Client: The target is a DUF424 domain-containing protein from Sulfolobaceae: MKVSLNIIRREGYVFVNICEPELIGKTFKEGEVNLVINKEFYEGQEVSLDYAFSLLDEANVVSIVGNKIIEEAVKRGFLKEEGVISIQGVKFAQIYNM

The starting nanobody is: QVQLVESGGGLVQAGGSLRLSCAASGFTRYFPPMAWYRQAPGKQRELVAAILGIGLLLYADFVKGRFTISRGNAKNTVYLQMNSLSVEDTAVYYCATRERWTMSHRWDYWGQGTQVTVSS

Co-folded model of the target and the binder:
Amino acid sequence: MKVSLNIIRREGYVFVNICEPELIGKTFKEGEVNLVINKEFYEGQEVSLDYAFSLLDEANVVSIVGNKIIEEAVKRGFLKEEGVISIQGVKFAQIYNM
Amino acid sequence: QVQLVESGGGLVQAGGSLRLSCAASGFTRYFPPMAWYRQAPGKQRELVAAILGIGLLLYADFVKGRFTISRGNAKNTVYLQMNSLSVEDTAVYYCATRERWTMSHRWDYWGQGTQVTVSS
């Protein structure tokens, strides 16, 4: 599958944002809370999922948004299920390295 | 250990703007999840906004585009830009952070709060 990959470098830290392309820039409402997937930070190059996953160890913070990406990350042991949050059926998680 | 210090509160006229700041220290994780909550007299503390990672944002429905959460250049600093304030925004505003990444988990650390008062 293809995913959006954005790599952000800030103050010597590396952020890898991985998102399913169709979710970028959308807002999801559940109850009194709105989840905003900020296009500025999540829009990036479309790459293969395997390539995106090859970068997880090179980032200080990884942000993953999308049900298919999250399910595969859990399956491969990059994430634990209890670290996954869902809003309006959209799953997301953060991985902090170091 | 972890300390959170809010600043930027004050008295402002309706329609005005304020910028709140939160500085976190003693945290072993850089760029932790951070949030703003508020509590008005006689009400329960409620989420205003949160920033997860570097661009995943949560906003309470009542914000309606008027407030923006962002991270500062220094790690573990966040801002809340509040525009188009109304008297209903009068509250003590608290900064919070957490070590665990779950939506159902309590926020682990809280600041002392900063008062925002909106006059008509």

Consultant: Every structure here is modelled, and the effects on binding are computed from those models rather than measured.

Client: Numbering sequentially along each chain, the first candidate changes the binder's G to S at position 55 and L to I at 57. The originals make backbone hydrogen bonds with target N38 and V36. What happens?

Consultant: A large predicted loss against the start, which remains the reference. No reliable binding arrangement emerges, so the cause is unclear.

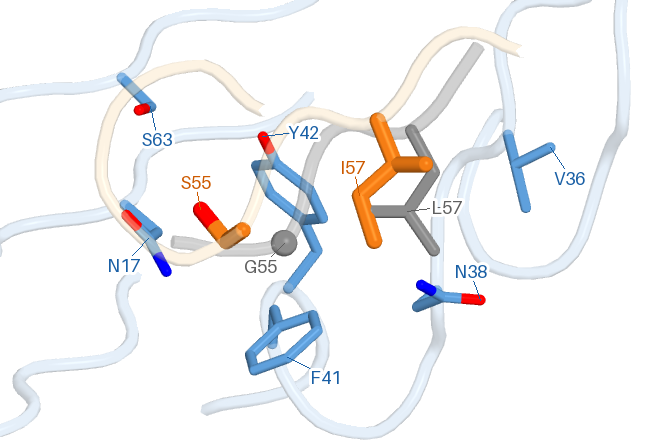
G to S at 55 and L to I at 57 near target V36 and N38, with old side chains gray, new ones orange and target residues blue. These views use one predicted model apiece and draw its polar contacts as dashes; a bond that most other predictions lack is treated as absent in the text.

Client: What about L to E at position 56, L to N at 57 and M to T at 103? Binder L56 touches target L35, Y42 and F92, while L57 bonds to target V36 and M103 meets target I85.

Consultant: The predicted effect is strongly negative, with no dependable placement. Burying a charge at 56 may contribute.

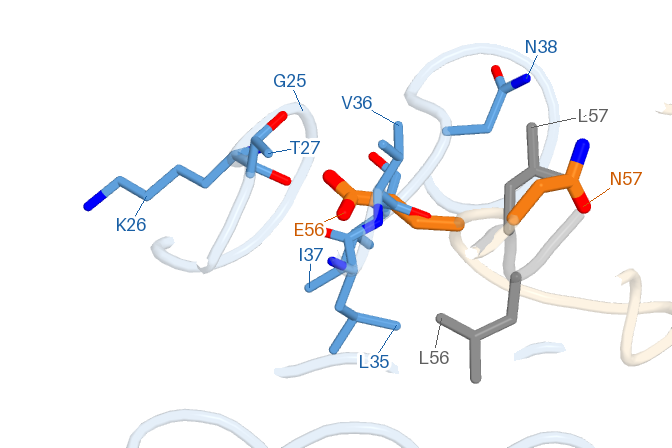
L to E at 56 and L to N at 57, overlaid on the reference pose near target L35 and V36.

Client: And I to P at position 54? The isoleucine lies against target I8, R10, F15 and F41.

Consultant: It comes out ahead in the prediction and becomes the reference. Proline still contacts target F15 and F41, and its backbone hydrogen-bonds to target Y42. Its ring probably steadies a suitable turn in CDR2.

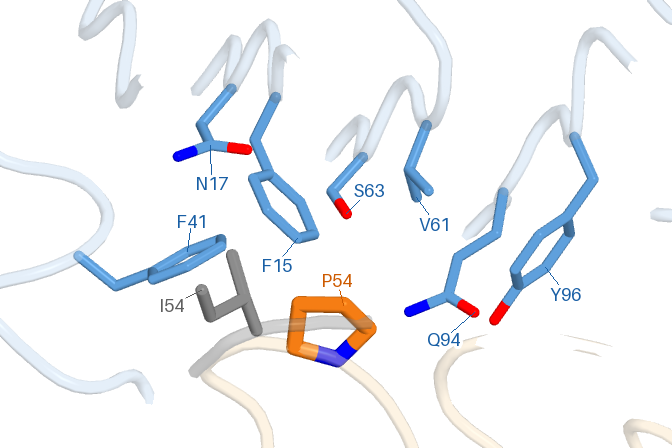
I to P at 54 near target F15 and F41.

Client: Take Y to V at position 30, G to D at 55 and Y to W at 59. Position 30 touches target Y13 and M98, while the others bond to the target backbone at N38 and N34.

Consultant: This falls far behind in the prediction and has no convincing fit. Disturbed backbone pairing is one possible cause.

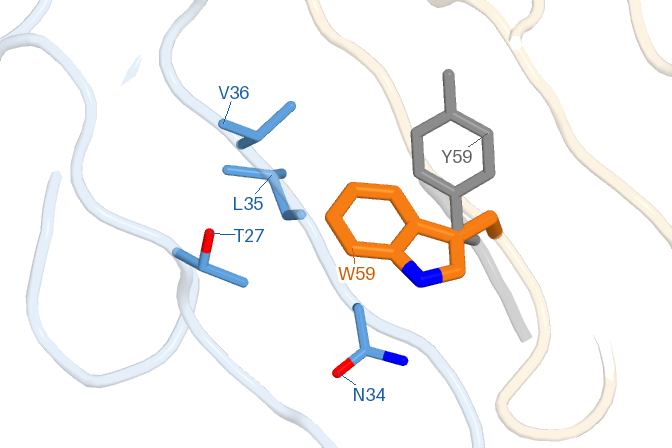
Y to W at 59 near target N34 and V36.

Client: How does P to Y at position 54 fare, given proline's contacts with target F15, F41 and Y42?

Consultant: It gives a predicted loss. Tyrosine reaches target I8 and hydrogen-bonds to target R10 and N17, but binder G55 loses its bond to target N38. Accommodating the ring apparently shifts the loop.

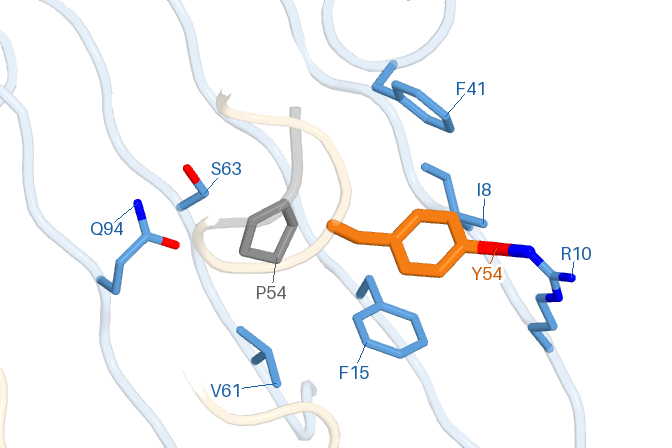
P to Y at 54 near target I8, R10 and F15.

Client: Consider Y to L at position 30, G to P at 53 and L to Y at 56. Position 30 meets target Y13 and M98, 53 grazes target Q94, and 56 touches target Y42 and F92.

Consultant: The predicted loss is large, and the binder's placement is uncertain. Proline could distort the turn, or tyrosine could crowd the interface.

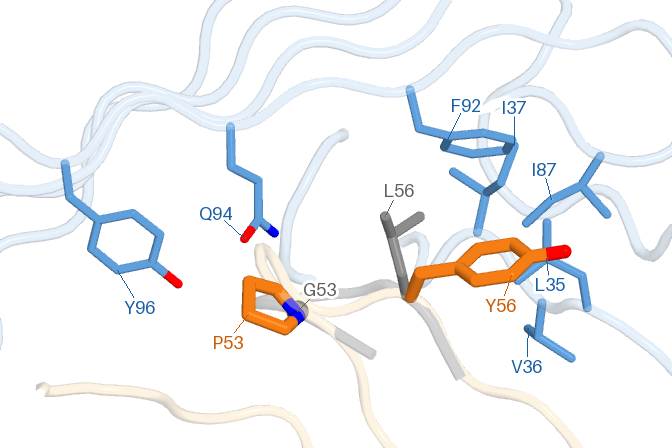
L to Y at 56 and G to P at 53, overlaid on the reference pose near target F92 and Q94.

Client: What of F to I at position 31 with L to M at 56? The phenylalanine touches target F15 and bonds through its backbone to target Y96; the leucine meets target Y42 and F92.

Consultant: A strongly negative predicted effect, without a trustworthy complex. Both replacements are hydrophobic, which suggests shape matters too.

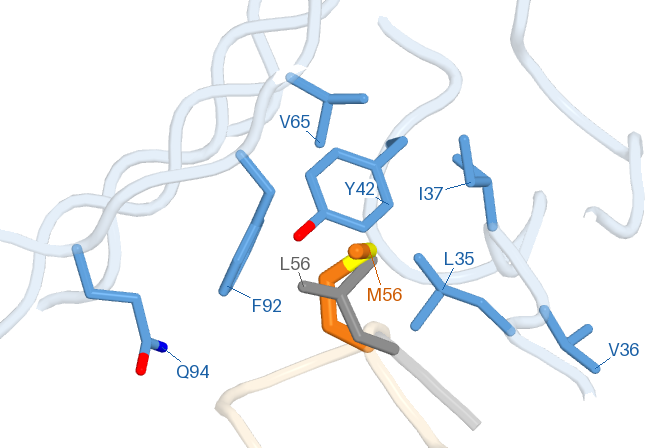
L to M at 56 near target Y42 and F92.

Client: And Y to G at position 30 with M to S at 103? The tyrosine rests on target Y13 and M98, the methionine on target I85 and I87.

Consultant: The pair brings a predicted gain and becomes the reference. Glycine only brushes target Y96, and serine has no lasting contact, but binder L47, L52 and P54 pick up target V33, F92 and Q94, respectively. Less bulk may let the binder settle better.

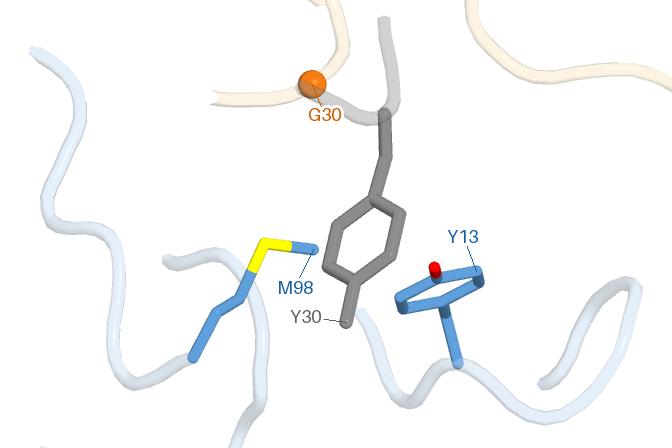
Y to G at 30 near target Y13 and M98.

Client: Next is G to F at position 55, which bonds to target N38, with L to M at 58, which touches target V33 and L35.

Consultant: It comes out behind in the prediction. Methionine keeps those contacts and phenylalanine reaches target I8, F15 and F41, but binder P54 loses target F41 and Y42. The new ring may displace it.

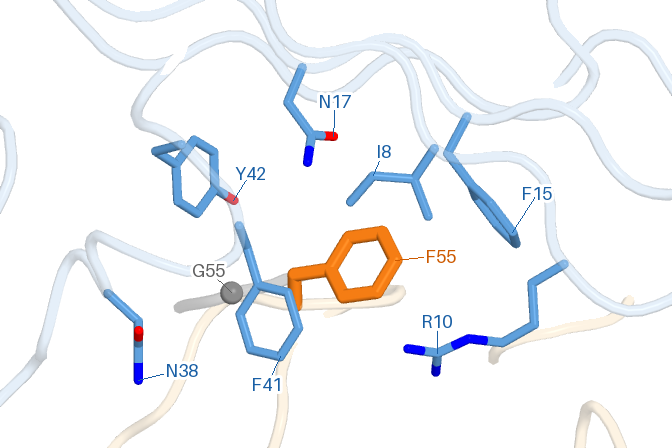
G to F at 55 near target I8, F15 and F41.

Client: Suppose the edits are F to I at position 31, G to I at 55 and L to Q at 57. Position 31 contacts target Y13, F15 and V61; the others pair with target N38 and V36.

Consultant: A heavy predicted loss follows, with no reliable arrangement. Branched isoleucine may resist the backbone shape glycine allows, though its effect is not isolated.

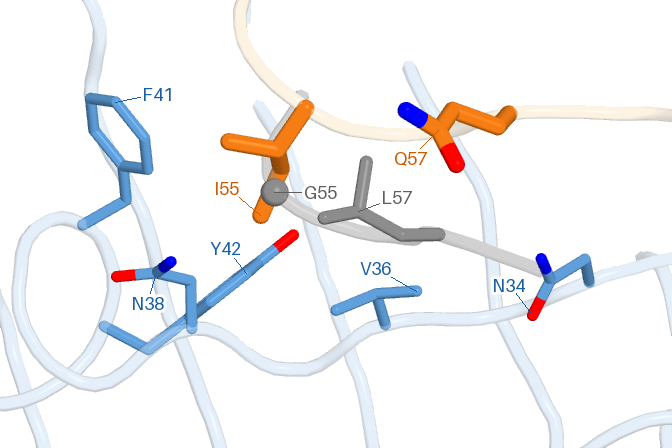
G to I at 55 and L to Q at 57 near target V36 and N38.

Client: How about F to S at position 31 and P to Y at 54? The phenylalanine has those same contacts, and proline meets target F41, Y42, S63 and Q94.

Consultant: The predicted effect is negative. Serine retains only target F15, while tyrosine again bonds to target R10. Reduced aromatic packing and a looser turn could both contribute.

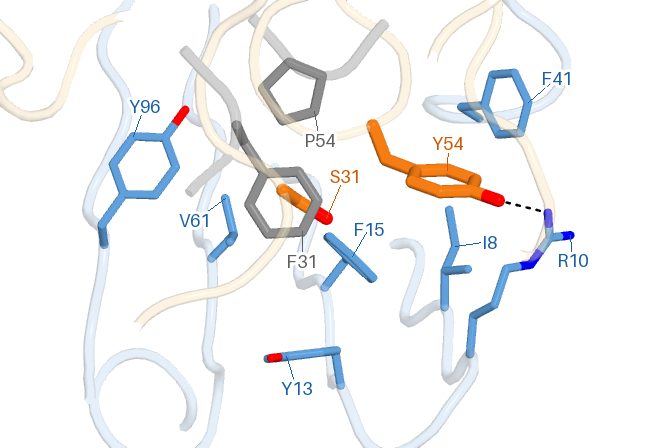
P to Y at 54 and F to S at 31 near target R10, Y13 and F15.

Client: And R to A at position 98, which has no persistent target contact?

Consultant: The prediction is essentially unchanged, and the reference stays. Alanine makes no steady contact either, so this side chain probably matters little.

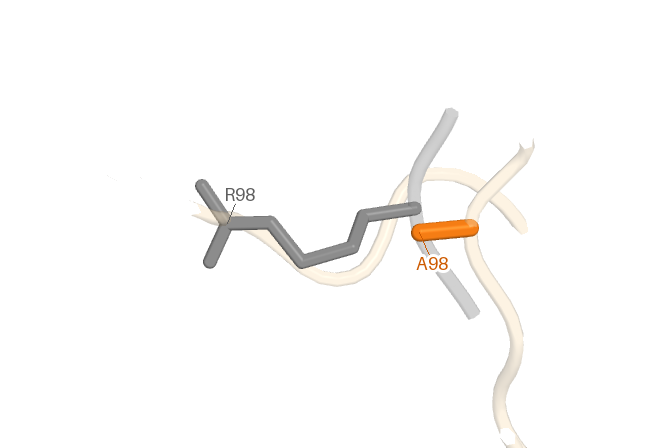
R to A at 98, with no target residue close enough to draw.

Client: What does H to L at position 105 do? The histidine leans on target I87.

Consultant: It comes out about level in the prediction and is not kept. Leucine only skims target I85 and I87, and contact shifts elsewhere may compensate.

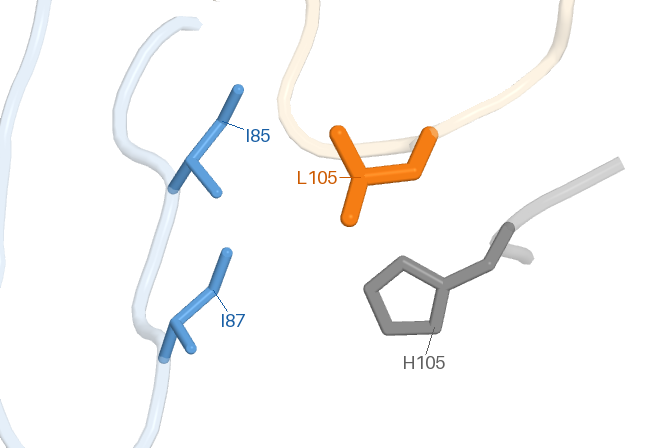
H to L at 105 near target I85 and I87.

Client: Now take R to F at position 29, W to L at 101 and H to L at 105. Arginine grazes target Y96, tryptophan touches target I85, and histidine target I87.

Consultant: The predicted effect is positive, making this the reference. Binder F29 has no steady contact, but L101 rests on target I85 and F92, L105 meets target I87, and binder S103 hydrogen-bonds to the backbone of target S86. The leucines plausibly suit this hydrophobic patch, though no single edit can take credit.

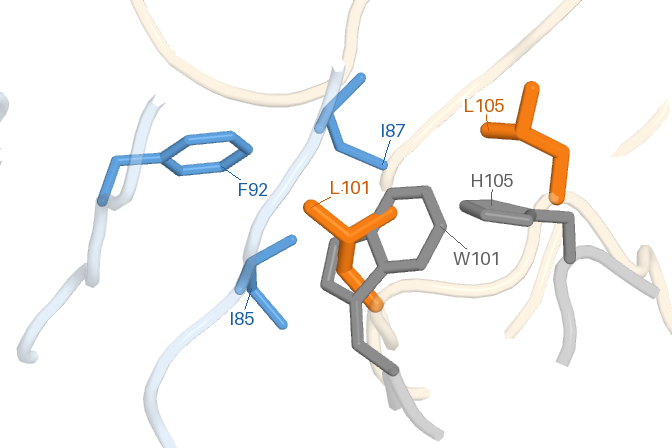
W to L at 101 and H to L at 105 near target I85, I87 and F92.

Client: And F to N at position 31? The ring now touches target Y13, F15, V61, Y96 and M98.

Consultant: That is a predicted loss. Asparagine holds none of those contacts, and binder P54 loses target F15. A small polar amide seems a poor match for this largely aromatic surface.

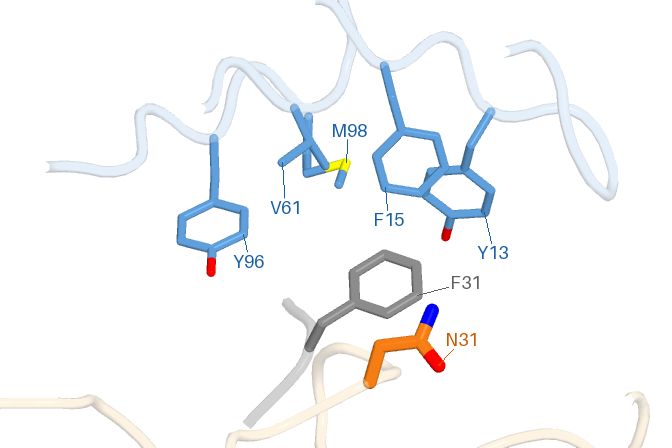
F to N at 31 near target Y13, F15 and Y96.

Client: What about L to M at position 52 and G to M at 55? Leucine contacts target I87 and F92; glycine bonds to target N38.

Consultant: The candidate lands far behind in the prediction. Binder M52 makes a backbone bond to target Q94 and M55 touches target F41, but binder F31 loses target V61, Y96 and M98. A disturbance in CDR2 may spread to CDR1.

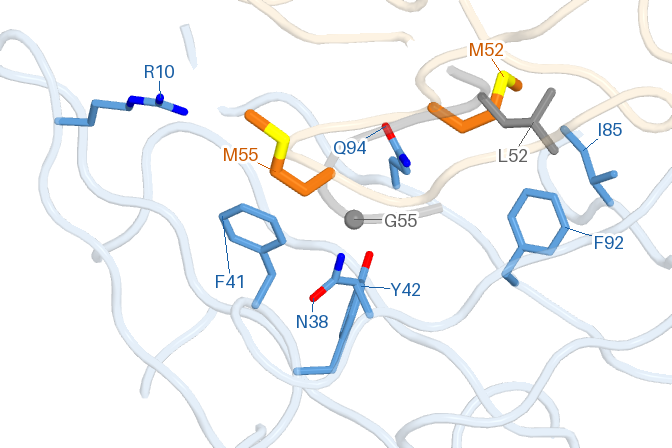
G to M at 55 and L to M at 52 near target F41, F92 and Q94.

Client: Consider L to G at position 57 and S to Y at 103, which bond to the target backbone at V36 and S86.

Consultant: The predicted effect is sharply negative. Glycine keeps its bond, but tyrosine moves onto target I85, and binder L101 loses target I85 and F92. Crowding in CDR3 or a floppier CDR2 could be responsible.

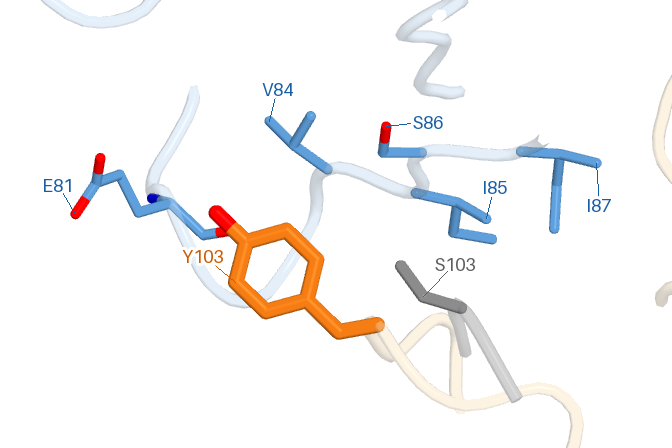
S to Y at 103 near target I85 and S86.

Client: And G to F at position 55 alone, replacing the glycine paired with target N38?

Consultant: It shows a predicted loss. The ring contacts target I8, F15, N17, F41 and Y42, yet the backbone pairing goes, and binder P54 again loses target F41 and Y42. Extra packing apparently cannot repay the disrupted turn.

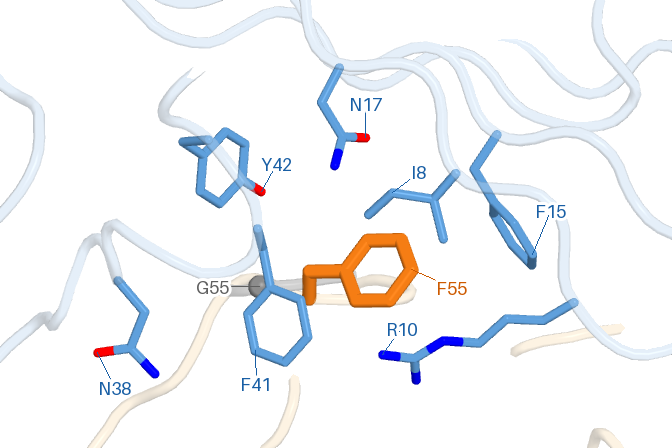
G to F at 55 near target N38, F41 and Y42.

Client: Which design is best overall?

Consultant: The current reference, far ahead of the start in the prediction. It carries R to F at position 29, Y to G at 30, I to P at 54, W to L at 101, M to S at 103 and H to L at 105.

Its sequence is: QVQLVESGGGLVQAGGSLRLSCAASGFTFGFPPMAWYRQAPGKQRELVAAILGPGLLLYADFVKGRFTISRGNAKNTVYLQMNSLSVEDTAVYYCATRERLTSSLRWDYWGQGTQVTVSS

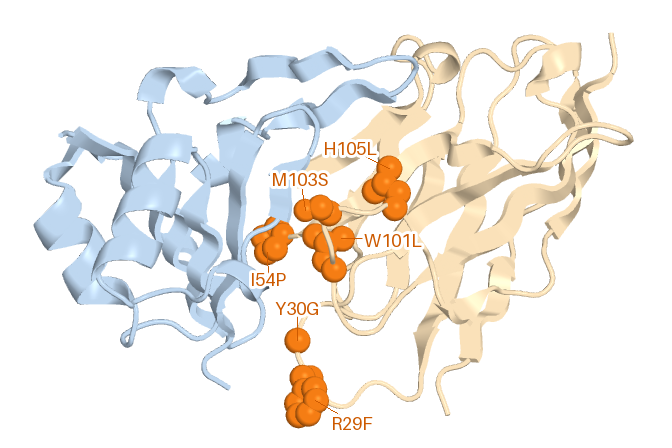
The final complex, with the target pale blue, the binder pale orange and side chains differing from the start as orange spheres.

Client: So what does this target want from a binder?

Consultant: The predictions favor backbone pairing from binder positions 55, 57, 59 and 61 to target N38, V36, N34 and E32, with proline at 54 and glycine at 55 shaping the turn. Binder leucines at 52, 56 and 58 supply hydrophobic packing, and phenylalanine at 31 fits among target Y13, F15 and Y96. In CDR3, leucines at 101 and 105 with a small serine at 103 suit the patch around target I85 and I87, though that evidence comes from combined edits.

The predictions disfavor bulk at 55, tyrosine at 54 and small polar residues at 31. Every candidate altering 56 or 57 also falls far behind, always alongside other edits. Added contacts tend not to help when they cost the turn its backbone hydrogen bonds.